# Reshaping a minibinder for an ArpU family regulator

The target is an ArpU family transcriptional regulator from Limosilactobacillus, or possibly one domain of it. Its binding site is a largely helical surface where hydrophobic side chains lie among polar and charged neighbours.

Target sequence: MRTMACDLPVDFDRDATARNVRRFFNRRLDWYLSQCGSNRTDLKSPTLSLAGGGGTHSNHAEDKIINGMIAGVVCQCIATAIQNCSHRAKQPSYEILVGCYLDERKDWEVSDKCGFGETRFKELKKEALCEFAERFLYWQTRAGLGEDAVDLISKSDPKATFKRPNNAV

The starting minibinder, 75 residues long: DEDEFVEELYKILFKNFDKILEMAKEGHKNAREAYDELMKLFQRVSEFNPDFAEKFQKYFDKTKKEFNEVMKKKK

In silico complex, binder last:
Amino acid sequence: MRTMACDLPVDFDRDATARNVRRFFNRRLDWYLSQCGSNRTDLKSPTLSLAGGGGTHSNHAEDKIINGMIAGVVCQCIATAIQNCSHRAKQPSYEILVGCYLDERKDWEVSDKCGFGETRFKELKKEALCEFAERFLYWQTRAGLGEDAVDLISKSDPKATFKRPNNAV
Amino acid sequence: DEDEFVEELYKILFKNFDKILEMAKEGHKNAREAYDELMKLFQRVSEFNPDFAEKFQKYFDKTKKEFNEVMKKKK
């Protein structure tokens, strides 16, 4: 399905990338949300600045105001990346990510609503996580985050795009 | 939708400027560092989005002036 392969992705370890994205959603996402006063359901909105206006607690955040600013931009990138993930019925990346990580439903609940069996859902979820990683990096780059960007892509070989055809040794 | 994303970025920046200005008025020691980080991010966002940079330049100049005036009076 790589679709319009005009922008071929850099070869990367898709299993490791999907694992990084899963860990990010499960372990790091809440930290970013807390720093900018948002919650997981706010990420369903493409206009996060309007949705997240009520949660900022500034008293303990004075040394973290810089973190809160960066986290706000990162959260906007997350929301946009999720929104831009595929909505196609055969690859419902958006619905999978929203269901599993924003609504925090169990995999079987999401797979049932999407109408896929366990094996197919597992592969579609991995594709969704990898799609998110690519789009998330794109939007963070567009936002100019630079070294503050969260890069979840794991490369199996740093020179994978230059990998020699003679890996036949 | 890319335009909407960029407008949201600038809204986030100005919202955080308001917080930084309050920090400066209250004498918090990290106000200068926070302002410098805001300016760096504003410049990077503007480099990637030049059409929007022109749109928001007046606001940027105003916020810079306000911050400098507050820091001048505190020092």
């Amino acid at each position: 399905m790589r679709t319009m392969a005009c922008d071929l992705p850099v070869d990367f370890d898709r299993d490791a990338t999907a694992r990084n994205v899963r860990r990010f959603f499960n372990r790091r996402l809440d930290w970013y949300l807390s720093q900018c006063g948002s919650n997981r359901t706010d990420l369903k909105s493409p206009t996060l600045s309007l949705a997240g206006g009520g949660g900022t607690h500034s008293n303990h955040a004075e040394d973290k105001i810089i973190n809160g600013m960066i986290a706000g931009v990162v959260c906007q990138c997350i929301a946009t990346a999720i929104q831009n993930c595929s909505h196609r019925a055969k690859q419902p990346s958006y619905e999978i990510l929203v269901g599993c990580y924003l609504d925090e439903r169990k995999d079987w609940e999401v797979s049932d609503k999407c109408g896929f069996g366990e094996t197919r859902f597992k592969e579609l979820k991995k594709e969704a996580l990898c799609e998110f990683a690519e789009r998330f990096l794109y939007w963070q780059t567009r936002a100019g985050l630079g070294e503050d960007a969260v890069d979840l892509i794991s490369k199996s070989d740093p020179k994978a795009t230059f990998k020699r055809p003679n890996n036949a040794v | 939708d890319e335009d909407e994303f960029v407008e949201e970025l600038y809204k986030i920046l100005f919202k955080n400027f308001d917080k930084i200005l309050e920090m400066a008025k209250e004498g918090h020691k990290n106000a200068r560092e926070a302002y410098d980080e805001l300016m760096k991010l504003f410049q990077r966002v503007s480099e990637f989005n030049p059409d929007f940079a022109e749109k928001f330049q007046k606001y940027f100049d105003k916020t810079k002036k306000e911050f400098n005036e507050v820091m001048k009076k505190k020092k």

All structures and outcomes described here come from computation, and none has been measured in an experiment. Each variant is compared with its parent, the best design up to that point. Replacements are always in the binder, and target residues are identified as such.

## 1. What do F5Y, N16Y and M23D do together?

They are predicted to destabilize the complex greatly. In the first helix, both tyrosines add hydrogen bonds to the target backbone, but D23 nearly loses methionine's contact with target I65, and binder E8 and K15 lose hydrogen bonds to target S49. A short, charged side chain probably suits isoleucine poorly, though any of the three replacements could be responsible.

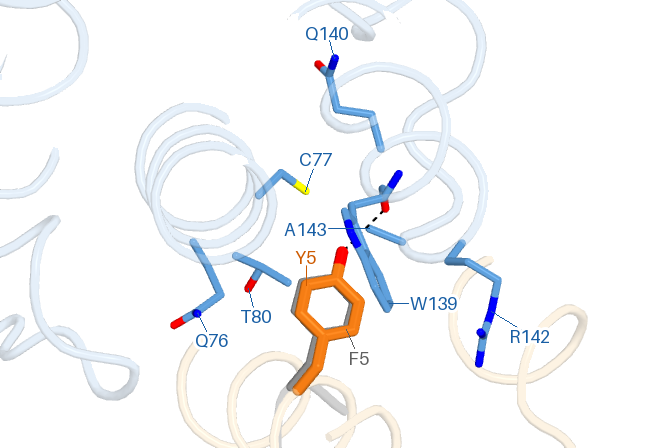
F5Y beside target Q76, C77, T80 and W139, with the old side chain gray, the new one orange and target residues blue. In every panel, a dashed line is a polar contact in that particular model; only those that persist from model to model count as bonds in the text.

## 2. How does F48E fare?

This replacement is predicted to stabilize the complex, and the variant becomes the parent. Phenylalanine at the end of the second helix lies against target T141 and G144, whereas glutamate meets target R142. A negative charge plausibly suits that arginine, although no salt bridge appears.

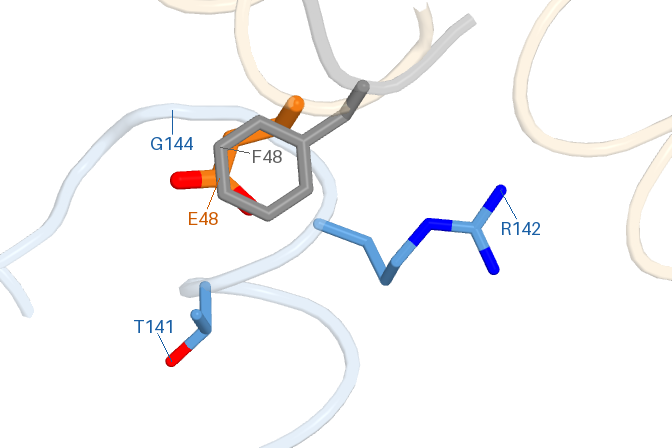
F48E with target T141, R142 and G144.

## 3. What comes of F5V, L41I and R44Y?

A large destabilization is predicted. The smaller V5 no longer reaches target Q76, C77 or R142. In the second helix, Y44 gives up arginine's hydrogen bond to target G144 and salt bridge with target D148, while position 41 stays marginal. Lost packing and lost polar bonds may both contribute.

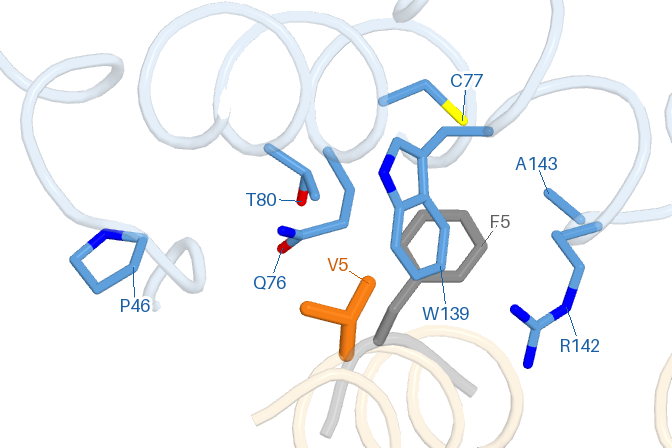
F5V among target Q76, C77, T80, W139 and R142.

## 4. Does N30K make a difference?

Predicted stability is about the same, so the parent stays. This loop residue trades a hydrogen bond to target E62 for a salt bridge with target D63, perhaps an even exchange on an acidic patch.

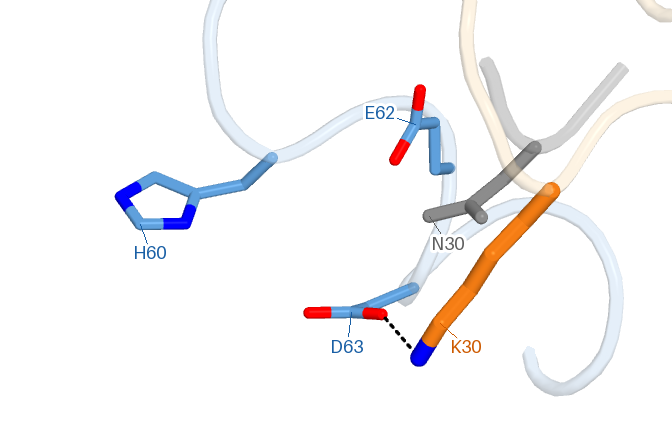
N30K near target H60, E62 and D63.

## 5. What happens with M23L?

The complex is predicted to be about as stable as before, and the replacement is set aside. Leucine rests on target I65 just as methionine does, one hydrophobic side chain apparently standing in for another.

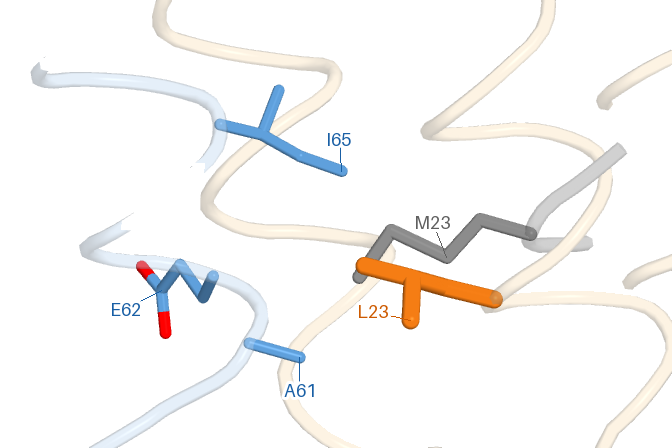
M23L beside target A61, E62 and I65.

## 6. How do E4L, F5W and E37V play out?

The trio is predicted to destabilize the complex severely. W5 gains a hydrogen bond to target T80 but leaves target Q76 and C77, and binder E2 and E8 lose packing, suggesting that the larger ring fits awkwardly. L4 makes no lasting contact, while position 37, in the second helix, shifts from target I66 to M69.

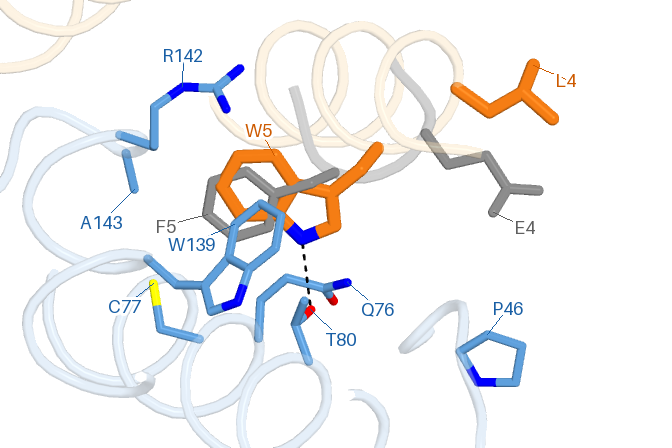
F5W and E4L with target P46, Q76, T80 and W139.

## 7. What does reversing a charge with E2R do?

It leaves predicted stability essentially unchanged. Near the start of the first helix, arginine still touches target W139, but loses a hydrogen bond to target Y138 and puts a like charge in place of the salt bridge with target R142. New contacts from binder K15 and K19 may compensate.

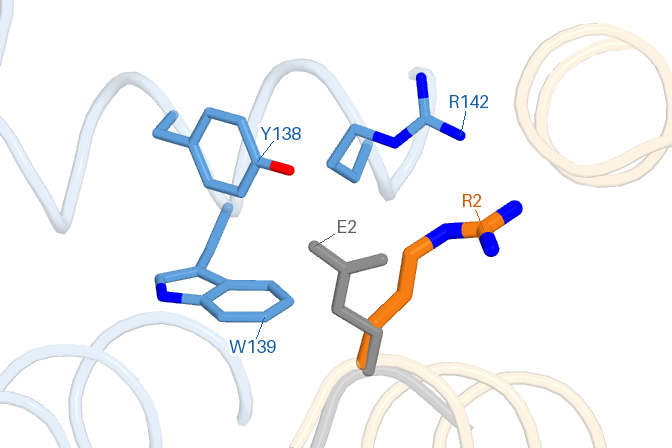
E2R near target Y138, W139 and R142.

## 8. What follows from N16A, M23L and D51E?

Together they are predicted to stabilize the complex, and all three carry forward. A16 keeps the contact with target M69, L23 spreads from target I65 onto A61 and E62, and position 51, in the third helix, still has no steady partner. Binder L9, I12 and K19 also gain packing. Since M23L alone changes little, the small alanine may help the helix settle, but its effect is not isolated.

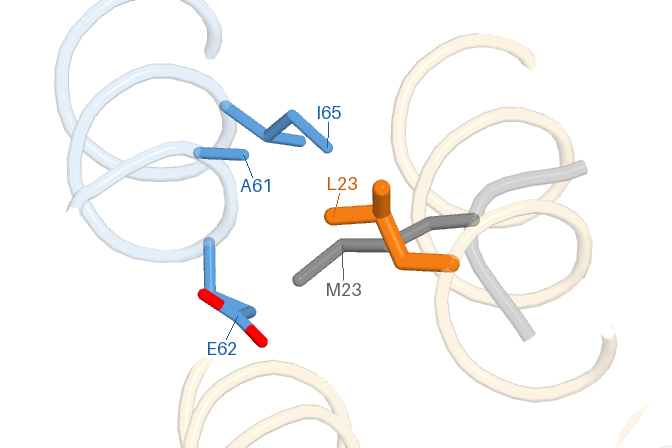
M23L with target A61, E62 and I65.

## 9. What is the effect of H28N, L38I and R44N?

The prediction is a more stable complex, making this variant the parent. In the loop, N28 swaps histidine's packing for a hydrogen bond to target E62, and binder N30 bonds to it too. In the second helix, I38 reaches target I66 as well as M69. N44 keeps the hydrogen bond to the backbone of target G144 without the salt bridge to target D148. The combined gains seem to outweigh that loss.

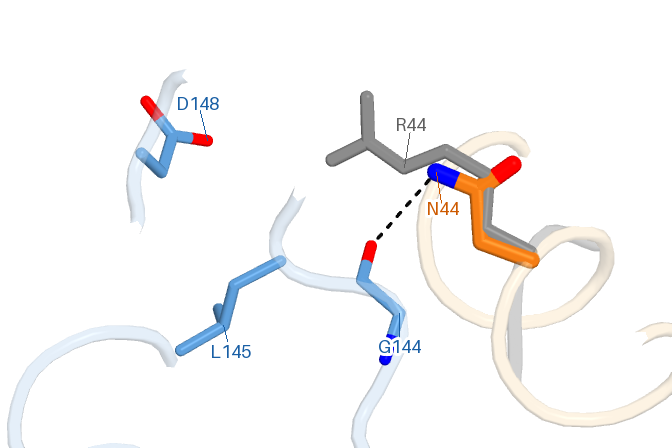
R44N beside target G144, L145 and D148.

## 10. How does N30K behave in this parent?

No real change in stability is predicted. Lysine stays against target E62 but loses asparagine's hydrogen bond, which may be dispensable with binder N28 bonding to the same glutamate.

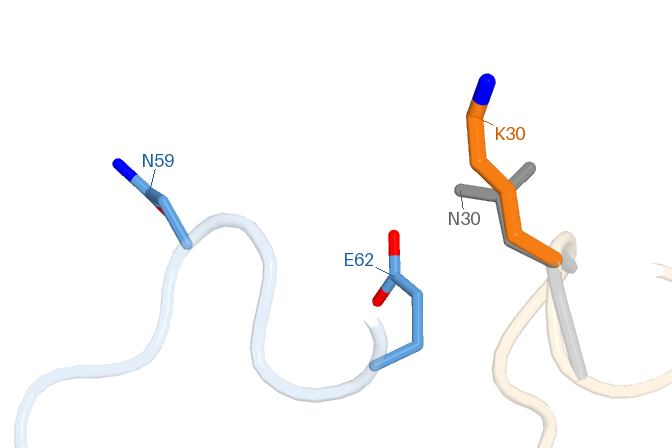
N30K near target N59 and E62.

## 11. Where do E2K, L13I and E37D lead?

Predicted stability stays level, so none is kept. K2 loses the salt bridge with target R142, while I13 in the first helix and the shorter D37 draw back from target M69 and I66, respectively. Binder E51 now pairs with target R142, possibly offsetting these losses.

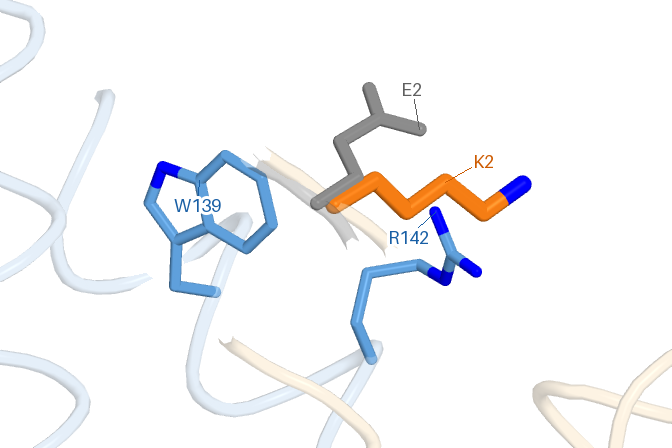
E2K beside target W139 and R142.

## 12. What about F5L, E37V and L41V?

This combination is predicted to destabilize the complex sharply. The valines preserve contacts with target I66 and M69, but L5 loses phenylalanine's reach to target C77 and R142. The missing ring is the likeliest cause, although it is not tested alone.

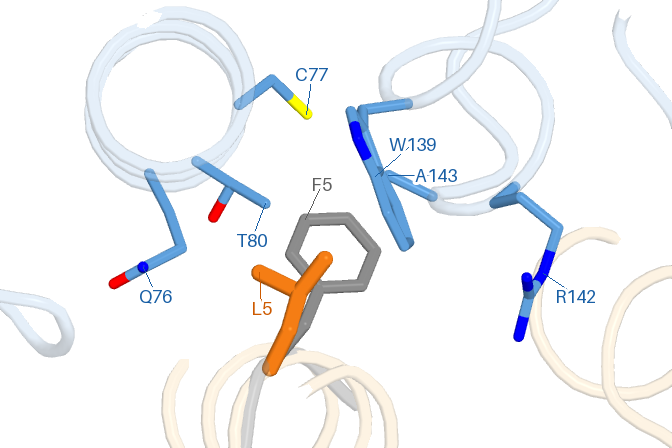
F5L among target Q76, C77, T80, W139 and R142.

## 13. Does trimming a side chain with I38A matter?

It makes little difference to predicted stability, and the parent keeps isoleucine. Alanine lets go of target I66 yet still touches target M69, so bulk here appears optional.

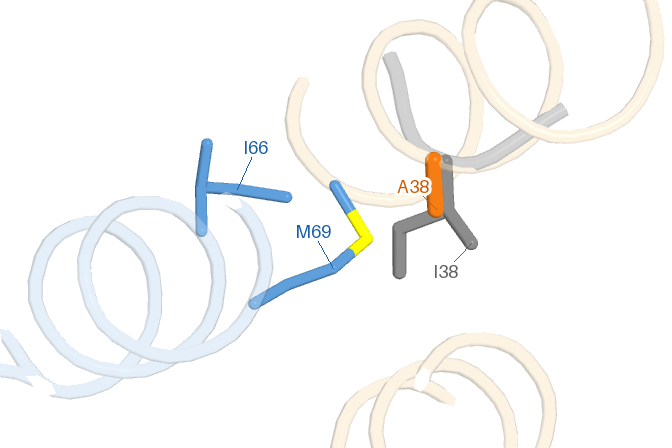
I38A with target I66 and M69.

## 14. What does E48A change?

The modelled complex is about equally stable, and E48 stays. Alanine contacts target R142 as glutamate does. The earlier gain from F48E may therefore owe more to removing phenylalanine than to adding a charge.

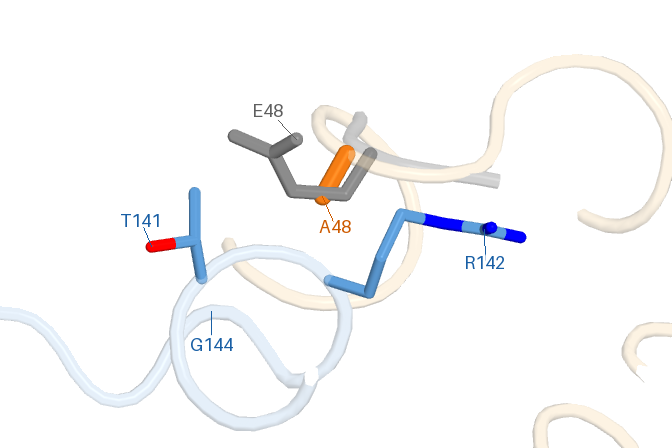
E48A near target T141, R142 and G144.

## 15. How do E2R, E26P and V45L combine?

Their net effect on stability is predicted to be roughly neutral. R2 again forfeits the salt bridge with target R142, while the longer L45, in the second helix, makes firmer contact with target A143. These may cancel out. Position 26, at the end of the first helix, has no lasting target contact either way.

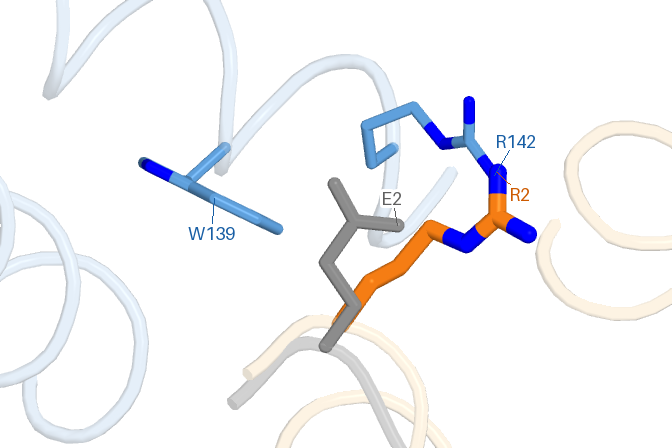
E2R with target W139 and R142.

## 16. What results from E8M, I12V and A34I?

They are predicted to destabilize the complex substantially. Along the first helix, M8 loses target T47 and the shorter V12 loses target G72. In the second helix, I34 keeps alanine's partners, target E62 and I66, but binder I20 and L23 lose touch with that glutamate. Thinner packing in one place and crowding in another could both play a part.

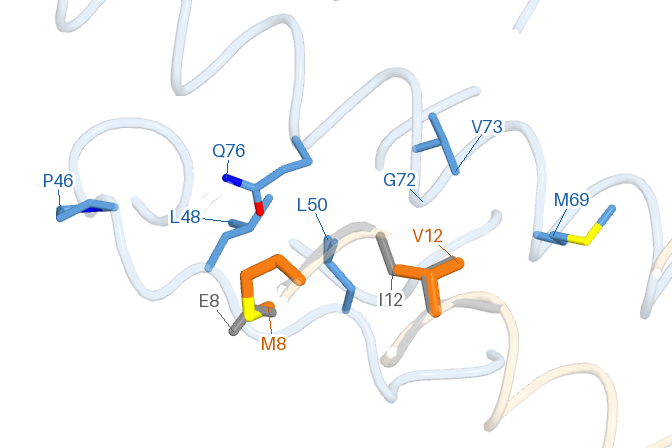
I12V and E8M beside target L50, M69, G72, V73 and Q76.

## 17. How does the complex respond to L9H, L13F and V45A?

The variant is predicted to destabilize it greatly. In the first helix, H9 keeps leucine's contacts with target V73 and A143 and adds a hydrogen bond to the latter's backbone, which may not repay the cost of placing a polar ring among hydrophobic groups. F13 loses target M69, and position 45 still only grazes the surface.

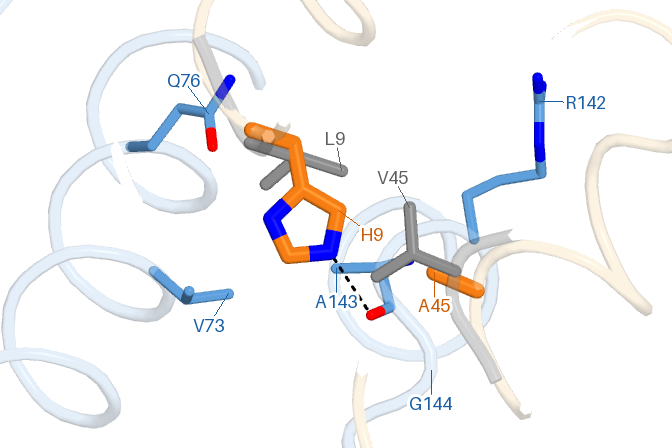
L9H and V45A near target V73, R142, A143 and G144.

## What this target wants from a binder

The best design is variant 9, which carries N16A, M23L, H28N, L38I, R44N, F48E and D51E. It is predicted to form a far more stable complex than the starting design, and its interface is modelled with confidence.

Final sequence: DEDEFVEELYKILFKAFDKILELAKEGNKNAREAYDEIMKLFQNVSEENPEFAEKFQKYFDKTKKEFNEVMKKKK

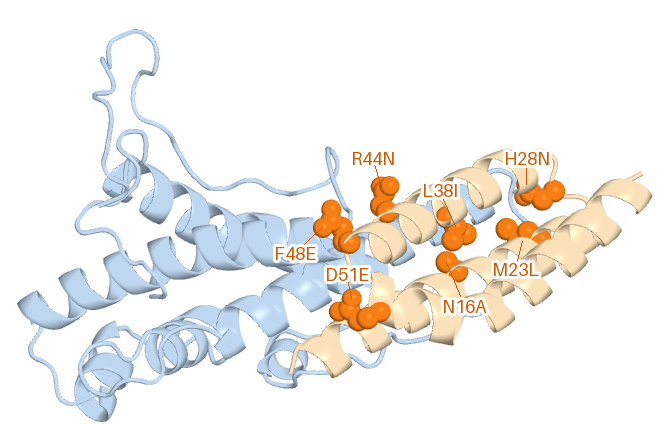
The final complex, with the target pale blue, the binder pale orange and side chains that differ from the start as orange spheres.

The predictions favor a hydrophobic face along the binder's first helix. F5 lies against target Q76, C77, T80, W139 and R142. Every variant with tyrosine, valine, tryptophan or leucine there fares far worse, although each carries other replacements. Aliphatic L9, I12 and L13 and a small A16 cover the region around target M69 and V73, while I20 and L23 cover target I65.

At the edges, the predictions favor short hydrogen-bonding side chains: N28 and N30 toward target E62, N44 toward the backbone of target G144, and N49 toward target R142. Position 48 does well with glutamate or alanine in place of phenylalanine. Positions 2 and 30 tolerate a positive charge, and position 38 tolerates alanine.

On the evidence of combined replacements, the changes to avoid are replacing F5, putting polar or charged groups at positions 9 and 23, and shrinking I12 while altering E8 and enlarging A34. In these models, an extra hydrogen bond does not rescue a variant that disturbs the hydrophobic fit.